# A nanobody against the RNase III domain of Nostoc ribonuclease 3 1

A phenylalanine on one of the target's helices sits at the center of this site, with nanobody side chains gathered around it. The target is the RNase III domain of ribonuclease 3 1 from Nostoc sp.

Target sequence: MYKLLMFRDDKLLRRALTHRSYVNENPEEGEHNERLEFLGDAILNFLSGEYLYRSHPDRGEDELTRRRSALVDEKQLAKFAIEVGLDFKMRLGKGAIRDGGYQNPNLLSSTFEAVIGAYYLDNN

Starting nanobody (VHH): EVQLVESGGGLVQPGGSLTLSCAASGFTVSDYPMAWYRQAPGKKRELVAFIINDDSTYYMDSVKGRFTISRDNAKNSVYLQMNSLRAEDTAVYYCAAWDNRRVKESWGQGTLVTVSS

Predicted complex (target, then binder):
């Protein structure tokens, strides 16, 4: 199992994996992952920006911005999600599953961001 | 105690077929998403196929149309039917179960599939 999925607080990981569609069908579950996604988006933009700034000191802002956008775009994040095995670990409602949610790049990228946000909180 | 035991691996010629089996104990296979992974020498482990609680199935692109994942609840087992095998399918194949309530992953020992002339 990847380190990104190794949590001290298993409830936090479970929340990060829980899509709104699951909570809609299981209201007792509690909070879905969208607030964690919001946090993870900010963290990924910061970390990718810091990495690019330090790694390419002779590149202009235009190029750094373009590279950062490519690192955190939906398609790229969905690839990262699949690499760490999120595609069948997402907690999705029945409707989302029927719509191909386990292979949906939007859901995969959002879940990856949520896991980043949750991992940050679990380590701080 | 949760256990997953893979079997059915072996040596097969290109174009041939194999059926991998994963016998589960300590849990009911219909209660969890089940997956097959593979790892070729020197490569990262990759997801091949998975089957979820309502029998919906998903496959990686390179195996679509050639591989079929299925579940037999009476035998508490999951299968991977592999047809039209190619040299690039050579790998150790692992069965995995995901308990999405406890966020826990269980793995088998793996079974080797070699596709060679």
């Amino acid at each position: 199992m990847y380190k990104l999925l190794m949590f001290r607080d298993d409830k936090l990981l479970r929340r990060a994996l829980t899509h709104r569609s699951y909570v809609n069908e299981n209201p007792e579950e509690g909070e879905h992952n969208e607030r964690l996604e919001f946090l993870g988006d900010a963290i990924l933009n910061f970390l990718s920006g810091e990495y690019l700034y330090r790694s390419h000191p002779d590149r202009g802002e235009d190029e750094l911005t373009r590279r950062r956008s490519a690192l955190v775009d939906e398609k790229q994040l969905a690839k990262f999600a699949i690499e760490v095995g999120l595609d069948f670990k997402m907690r999705l409602g029945k409707g989302a599953i029927r719509d191909g949610g386990y292979q949906n790049p939007n859901l995969l990228s959002s879940t990856f961001e949520a896991v980043i946000g949750a991992y940050y909180l679990d380590n701080n | 105690e949760v256990q997953l035991v893979e079997s059915g691996g072996g040596l097969v010629q290109p174009g041939g077929s194999l059926t991998l089996s994963c016998a589960a104990s300590g849990f009911t296979v219909s209660d969890y998403p089940m997956a097959w992974y593979r790892q070729a020498p020197g490569k990262k482990r990759e997801l091949v196929a998975f089957i979820i609680n309502d029998d919906s199935t998903y496959y990686m692109d390179s195996v679509k149309g050639r591989f079929t994942i299925s579940r037999d609840n009476a035998k508490n087992s999951v299968y991977l039917q592999m047809n039209s095998l190619r040299a690039e399918d050579t790998a150790v194949y692992y069965c995995a179960a995901w308990d999405n309530r406890r966020v826990k992953e269980s793995w088998g020992q793996g079974t080797l599939v070699t596709v060679s002339s």

All structures and effects here come from computed predictions of the interface, not from measurement. Numbering is sequential along each chain, with no antibody scheme.

At the start, that phenylalanine, target F88, contacts binder A35, Y37, L47, F50 and W98. The binder's CDR2 loop faces target I97, Y102 and Q103, while CDR3 meets a mixture of leucines and charged residues, including target R14, K89 and R91. Every mutation is in the binder, and each variant is compared with the baseline, the best design so far.

## 1. Positions 35, 50, 98 and 103

The mutations are A to S at position 35, F to S at 50, W to Y at 98 and V to F at 103. The first three original residues surround target F88, and binder V103 rests against target D10, L13 and R14.

The calculation strongly disfavors this variant, and the baseline stays. No reliable binding pose emerges. Loss of hydrophobic surface around F88 may contribute, but no mutation can be singled out.

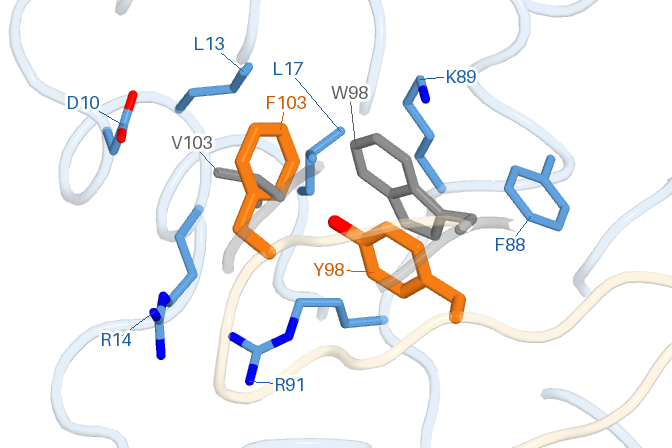
V to F at 103 and W to Y at 98 near target L13, R14, L17 and F88, with old side chains gray, new ones orange and target residues blue. Dashes in these pictures mark polar contacts in a single prediction; the description keeps to bonds found in a majority of the models.

## 2. Position 52

This variant changes I to F at position 52, in CDR2, where the isoleucine touches target I97 and Y102.

The predicted effect is negative, so isoleucine is kept. The binder's placement becomes uncertain, possibly because a rigid ring needs more room than this spot offers.

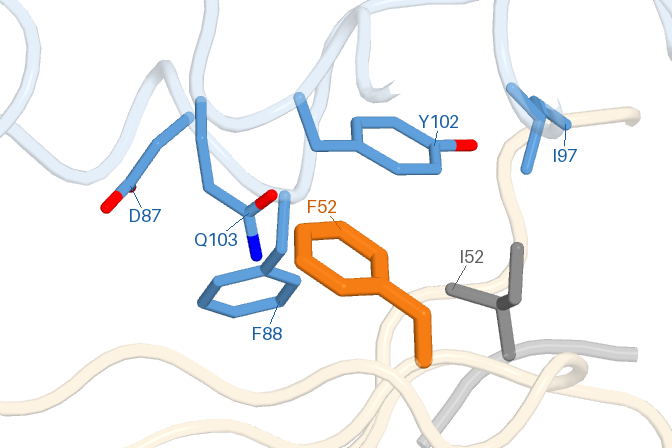
I to F at 52, with target F88, I97 and Y102.

## 3. Position 103

V to R at position 103 replaces the CDR3 valine that lies against target D10, L13 and R14.

Predicted affinity decreases sharply, and the mutation is dropped. There is no dependable pose to inspect. Arginine could in principle pair with D10, but it may be too long here, and R14 could repel it.

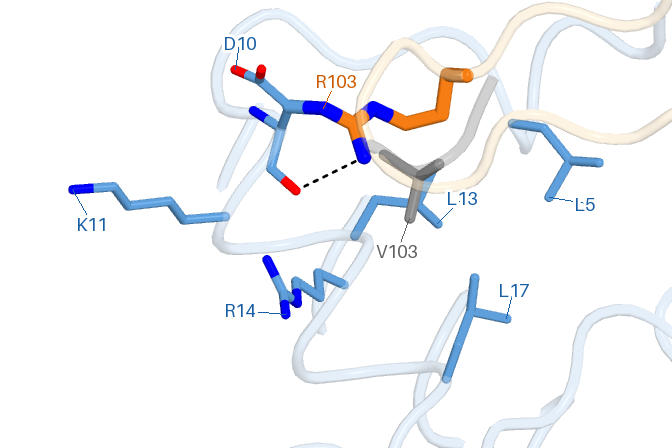
V to R at 103, with target D10, L13, R14 and L17.

## 4. Positions 58 and 98

Two aromatics change: Y to L at position 58 and W to F at 98. The tyrosine hydrogen-bonds to the backbone of target I97 and contacts Y102 and Q103. The tryptophan lies against target L17, F88 and K89.

The pair is predicted to be very damaging and is discarded. The complex is too uncertain to assign contacts. Both replacements are hydrophobic but smaller, suggesting that hydrophobicity alone is insufficient at one or both positions.

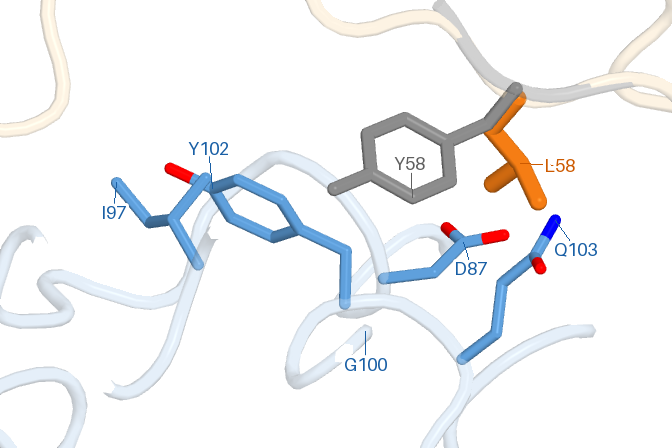
Y to L at 58, laid onto the baseline pose beside target I97, Y102 and Q103.

## 5. Positions 52, 58, 98 and 102

This variant combines I to F at position 52, Y to S at 58, W to Q at 98 and R to K at 102. Binder I52 and Y58 meet target I97 and Y102, binder W98 spans target L17, F88 and K89, and binder R102 grazes target D10.

The predicted effect is strongly negative, leaving the baseline in place. No clear pose forms. Phenylalanine at 52 is already disfavored alone, and trading two aromatics for polar residues plausibly adds to the cost.

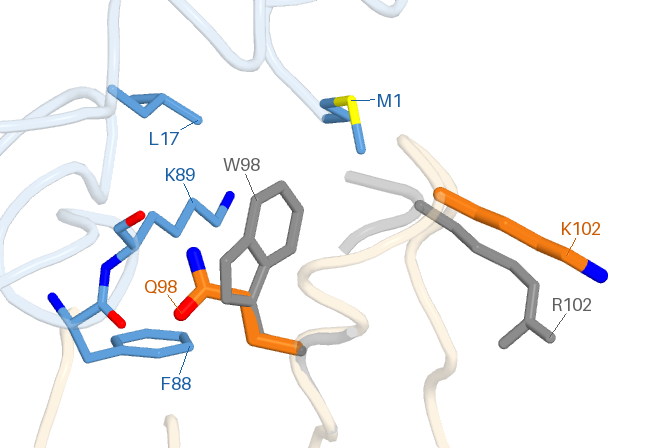
W to Q at 98 and R to K at 102, laid onto the baseline pose with target L17, F88 and K89.

## 6. Positions 35, 98, 100 and 105

The mutations are A to I at position 35, W to I at 98, N to E at 100 and E to Y at 105. Binder A35 and W98 touch target F88, the backbone of binder N100 hydrogen-bonds to target R91, and binder E105 forms a salt bridge with target K89.

This set is heavily disfavored by the calculation and is not kept. The binder cannot be placed reliably. Removing the indole and the charged partner of K89 are both plausible causes.

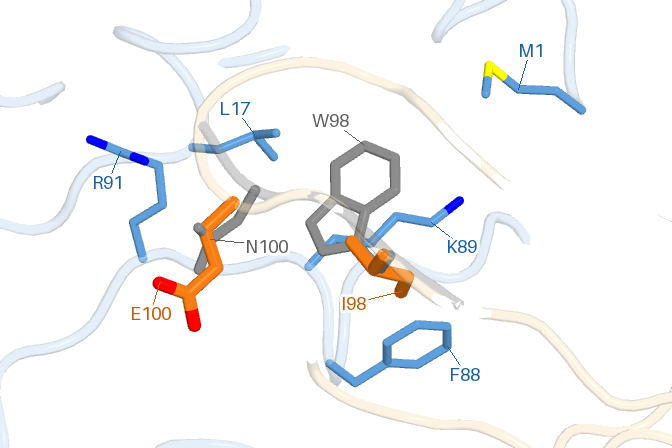
W to I at 98 and N to E at 100, laid onto the baseline pose with target F88, K89 and R91.

## 7. Position 102

R to K at position 102 now appears alone. This CDR3 arginine only brushes target D10.

The mutation is predicted to be tolerated, with no clear gain, so arginine stays. Lysine makes the same marginal contact, as might be expected when a peripheral residue keeps its charge.

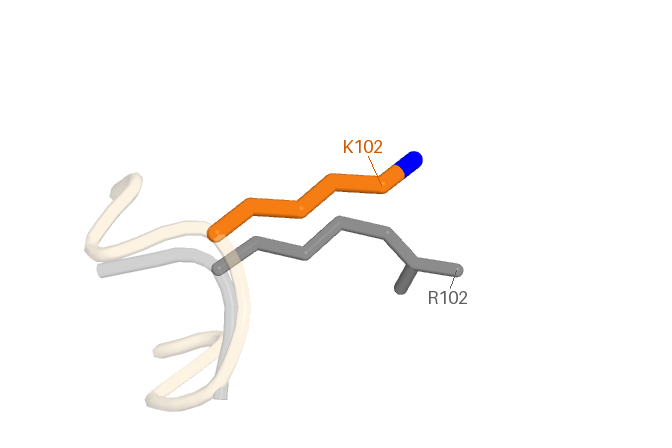
R to K at 102, with no target residue close enough to draw.

## 8. Positions 33, 35, 50 and 98

The variant carries P to M at position 33, A to L at 35, F to V at 50 and W to E at 98. All four original residues touch target F88, the proline only faintly.

Predicted affinity decreases greatly, and the baseline holds. No trustworthy pose results. A carboxylate beside target L17 and F88 could be costly to bury, although the other mutations also reshape this region.

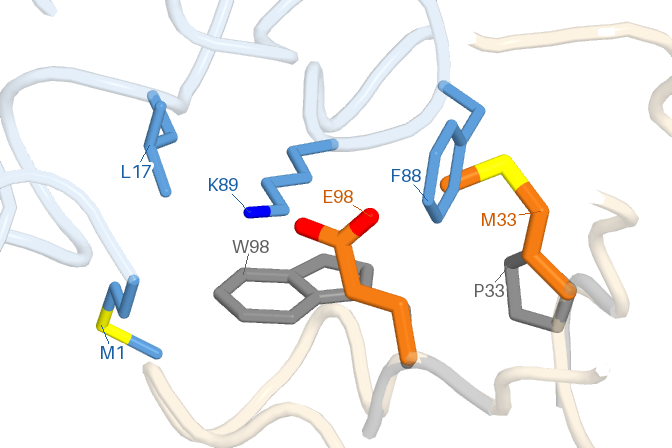
W to E at 98 and P to M at 33, laid onto the baseline pose with target L17, F88 and K89.

## 9. Position 32

Y to W at position 32 enlarges a CDR1 aromatic that has no consistent contact with the target.

The calculation favors this variant, and it becomes the baseline. Tryptophan makes no lasting target contact either, and binder Y58 loses its hydrogen bond to target I97. The contacts do not explain the gain.

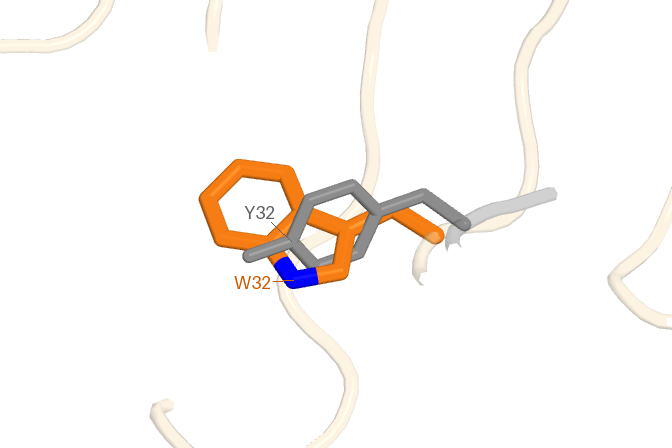
Y to W at 32, with no target residue near enough to show.

## 10. Position 101

Next comes R to H at position 101, in CDR3, where the backbone hydrogen-bonds to target R14.

Predicted affinity is essentially unchanged, and histidine is not adopted. The hydrogen bond persists, probably because a main-chain contact depends little on the side chain.

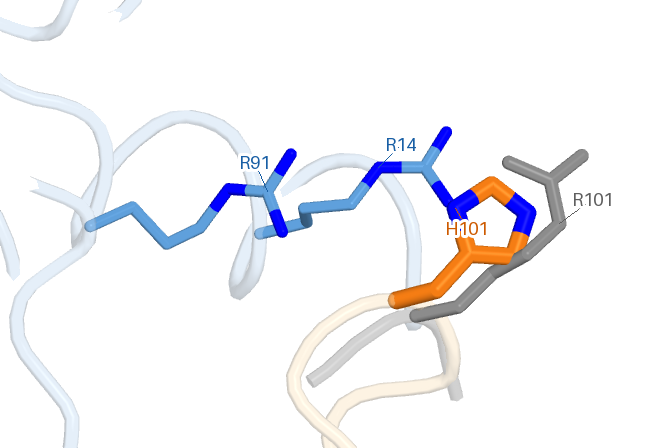
R to H at 101, with target R14 and R91.

## 11. Position 103

V to E at position 103 places an acid where valine contacts target D10, L13 and R14.

The mutation is predicted to be damaging, so valine remains. Glutamate keeps those contacts and adds a salt bridge to R14, but binder L47 leaves target F88 and binder N100 loses its hydrogen bond to target R91. Accommodating the longer side chain may cost more than the ion pair returns.

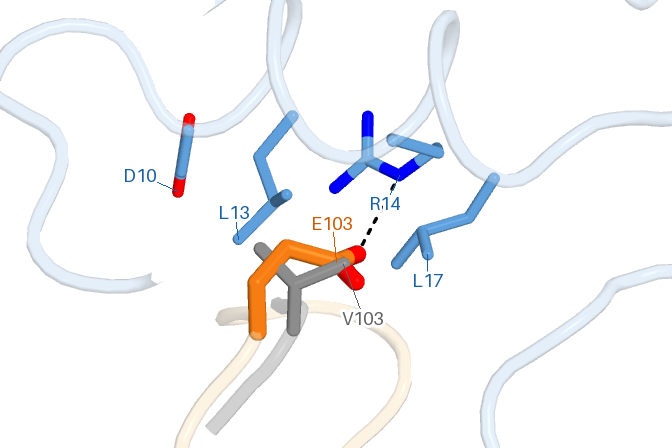
V to E at 103, with target D10, L13, R14 and L17.

## 12. Positions 50, 58, 100 and 101

The mutations are F to V at position 50, Y to I at 58, N to D at 100 and R to V at 101. In this baseline, binder F50 contacts target D87 and F88, and binder Y58 just reaches target Q103. The binder backbone at 100 and 101 hydrogen-bonds to target R91 and R14, respectively.

Predicted affinity increases, and all four enter the baseline. Binder V50 and I58 both contact target F88, while binder Y37 and W98 lose it. Both backbone hydrogen bonds survive, and binder D100 settles against target R91. Binder D54 and V103 gain contacts with target I97 and L17, respectively. A less positive CDR3 may suit the two target arginines, though no mutation is isolated here.

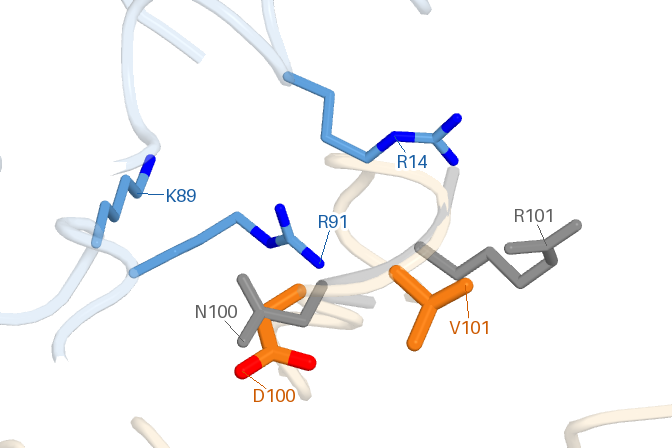
N to D at 100 and R to V at 101, with target R14, K89 and R91.

## 13. Position 98

W to F at position 98 is now tested alone. The tryptophan currently touches target M1, L17 and K89.

The predicted effect is large and negative, and tryptophan is retained. The variant has no well-defined pose. A phenyl ring presumably cannot span the surface that the indole covers, which may also bear on the earlier variants that replace W98.

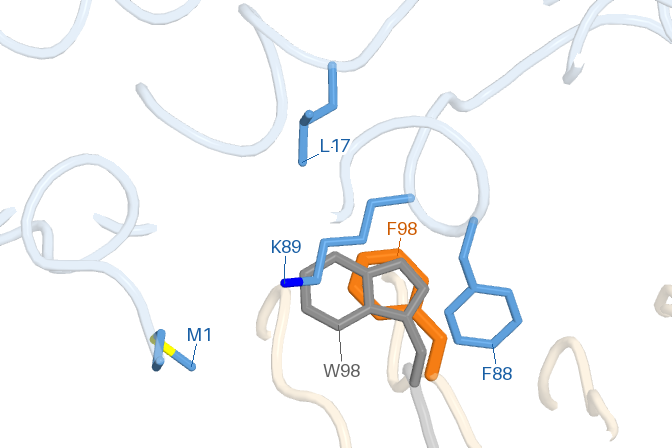
W to F at 98, with target M1, L17, F88 and K89.

## 14. Positions 52 and 58

I to T at position 52 accompanies I to Y at 58, a return to the starting residue. Both isoleucines contact target F88, and the one at 52 also meets target Y102.

The pair is predicted to be advantageous and is carried forward. The pose shifts: binder Y58 lies against target G100, Y102 and Q103, while binder T52 only skims target I97 and Y102. Binder A35 gains contact with target F88, and binder Y37 hydrogen-bonds to target D87. The recent contacts of binder D54 and V103 disappear. Binder D100 loses its backbone hydrogen bond but holds target R91 through a salt bridge. A smaller residue at 52 and a ring at 58 may together let the binder seat better.

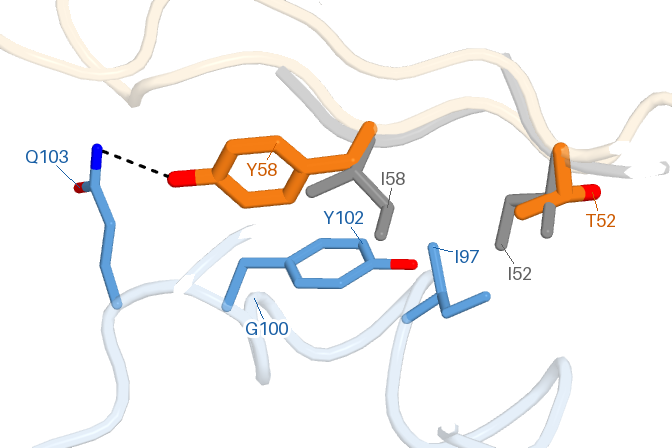
I to Y at 58 and I to T at 52, with the old binder laid onto the new pose beside target I97, G100, Y102 and Q103.

## 15. Positions 58 and 100

This variant makes Y to N at position 58 and D to T at 100. The tyrosine covers target G100, Y102 and Q103, and the aspartate pairs with target R91.

The calculation strongly disfavors it, and neither mutation is kept. In a shifted pose, binder N58 scarcely reaches target D87, and binder T100 offers R91 a backbone hydrogen bond in place of the salt bridge. Binder A35 and Y37 lose target F88 and D87, respectively. Contacts gained by binder T52, D54 and V103 apparently cannot offset the combined loss of ring and charge.

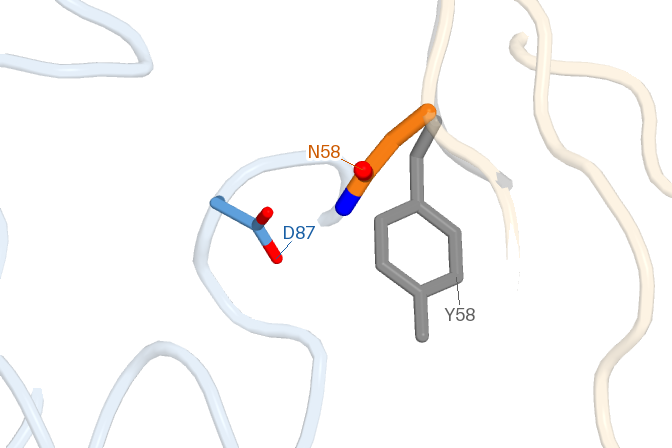
Y to N at 58, with the old binder laid onto the new pose near target D87.

## 16. Position 103

V to G at position 103 removes the side chain that contacts target D10, L13 and R14.

The predicted effect is positive, and this variant becomes the baseline. Glycine has only glancing contact with target M1, L5, D10 and L13, and binder V101 loses its hydrogen bond to target R14. However, binder A96 now reaches target F88, and binder W98 reaches target L13. Removing bulk may let CDR3 settle closer, consistent with the predicted penalties for the longer arginine and glutamate.

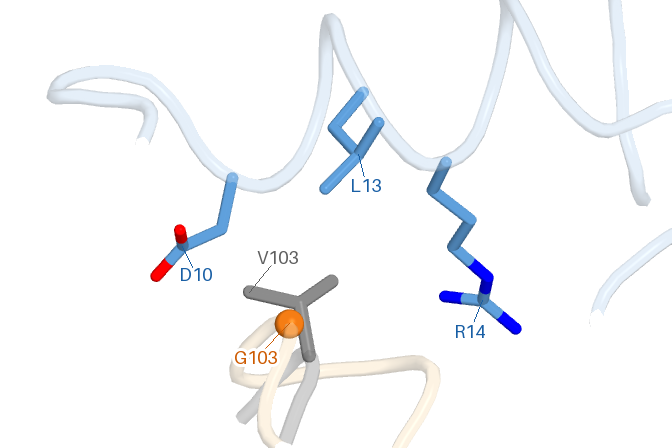
V to G at 103, with target D10, L13 and R14.

## The final design

Variant 16 is the best overall, and the calculation strongly favors it over the start.

Final sequence: EVQLVESGGGLVQPGGSLTLSCAASGFTVSDWPMAWYRQAPGKKRELVAVITNDDSTYYMDSVKGRFTISRDNAKNSVYLQMNSLRAEDTAVYYCAAWDDVRGKESWGQGTLVTVSS

It carries Y to W at position 32, F to V at 50, I to T at 52, N to D at 100, R to V at 101 and V to G at 103. Its interface is predicted with confidence.

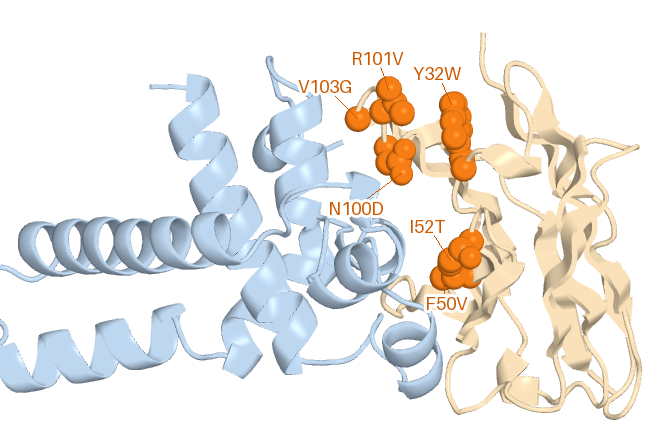
The final complex, with the target pale blue, the binder pale orange and side chains that differ from the start as orange spheres.

## What this target wants from a binder

The predictions favor a hydrophobic enclosure for target F88, built from binder A35, Y37, L47, V50, A96 and W98. Tryptophan at 98, which also contacts target L13, L17 and K89, is the clearest preference: every variant replacing it is strongly disfavored, even with phenylalanine as the only mutation.

Around this core, the favored design pairs binder acids with target bases, D100 with R91 and E105 with K89. Binder Y37 hydrogen-bonds to target D87, and binder Y58 covers target G100, Y102 and Q103. The choices at binder positions 50, 52, 58 and 100 are supported only in combination. Binder positions 101 and 102 tolerate the single substitutions tried, and tryptophan at 32 is favored without an evident contact.

The predictions also favor keeping binder position 103 minimal, with glycine the best residue tried. They argue against long charged side chains there, even one that forms a salt bridge, against a bulky ring at 52, and against removing the tyrosine at 58 and the acid at 100 together.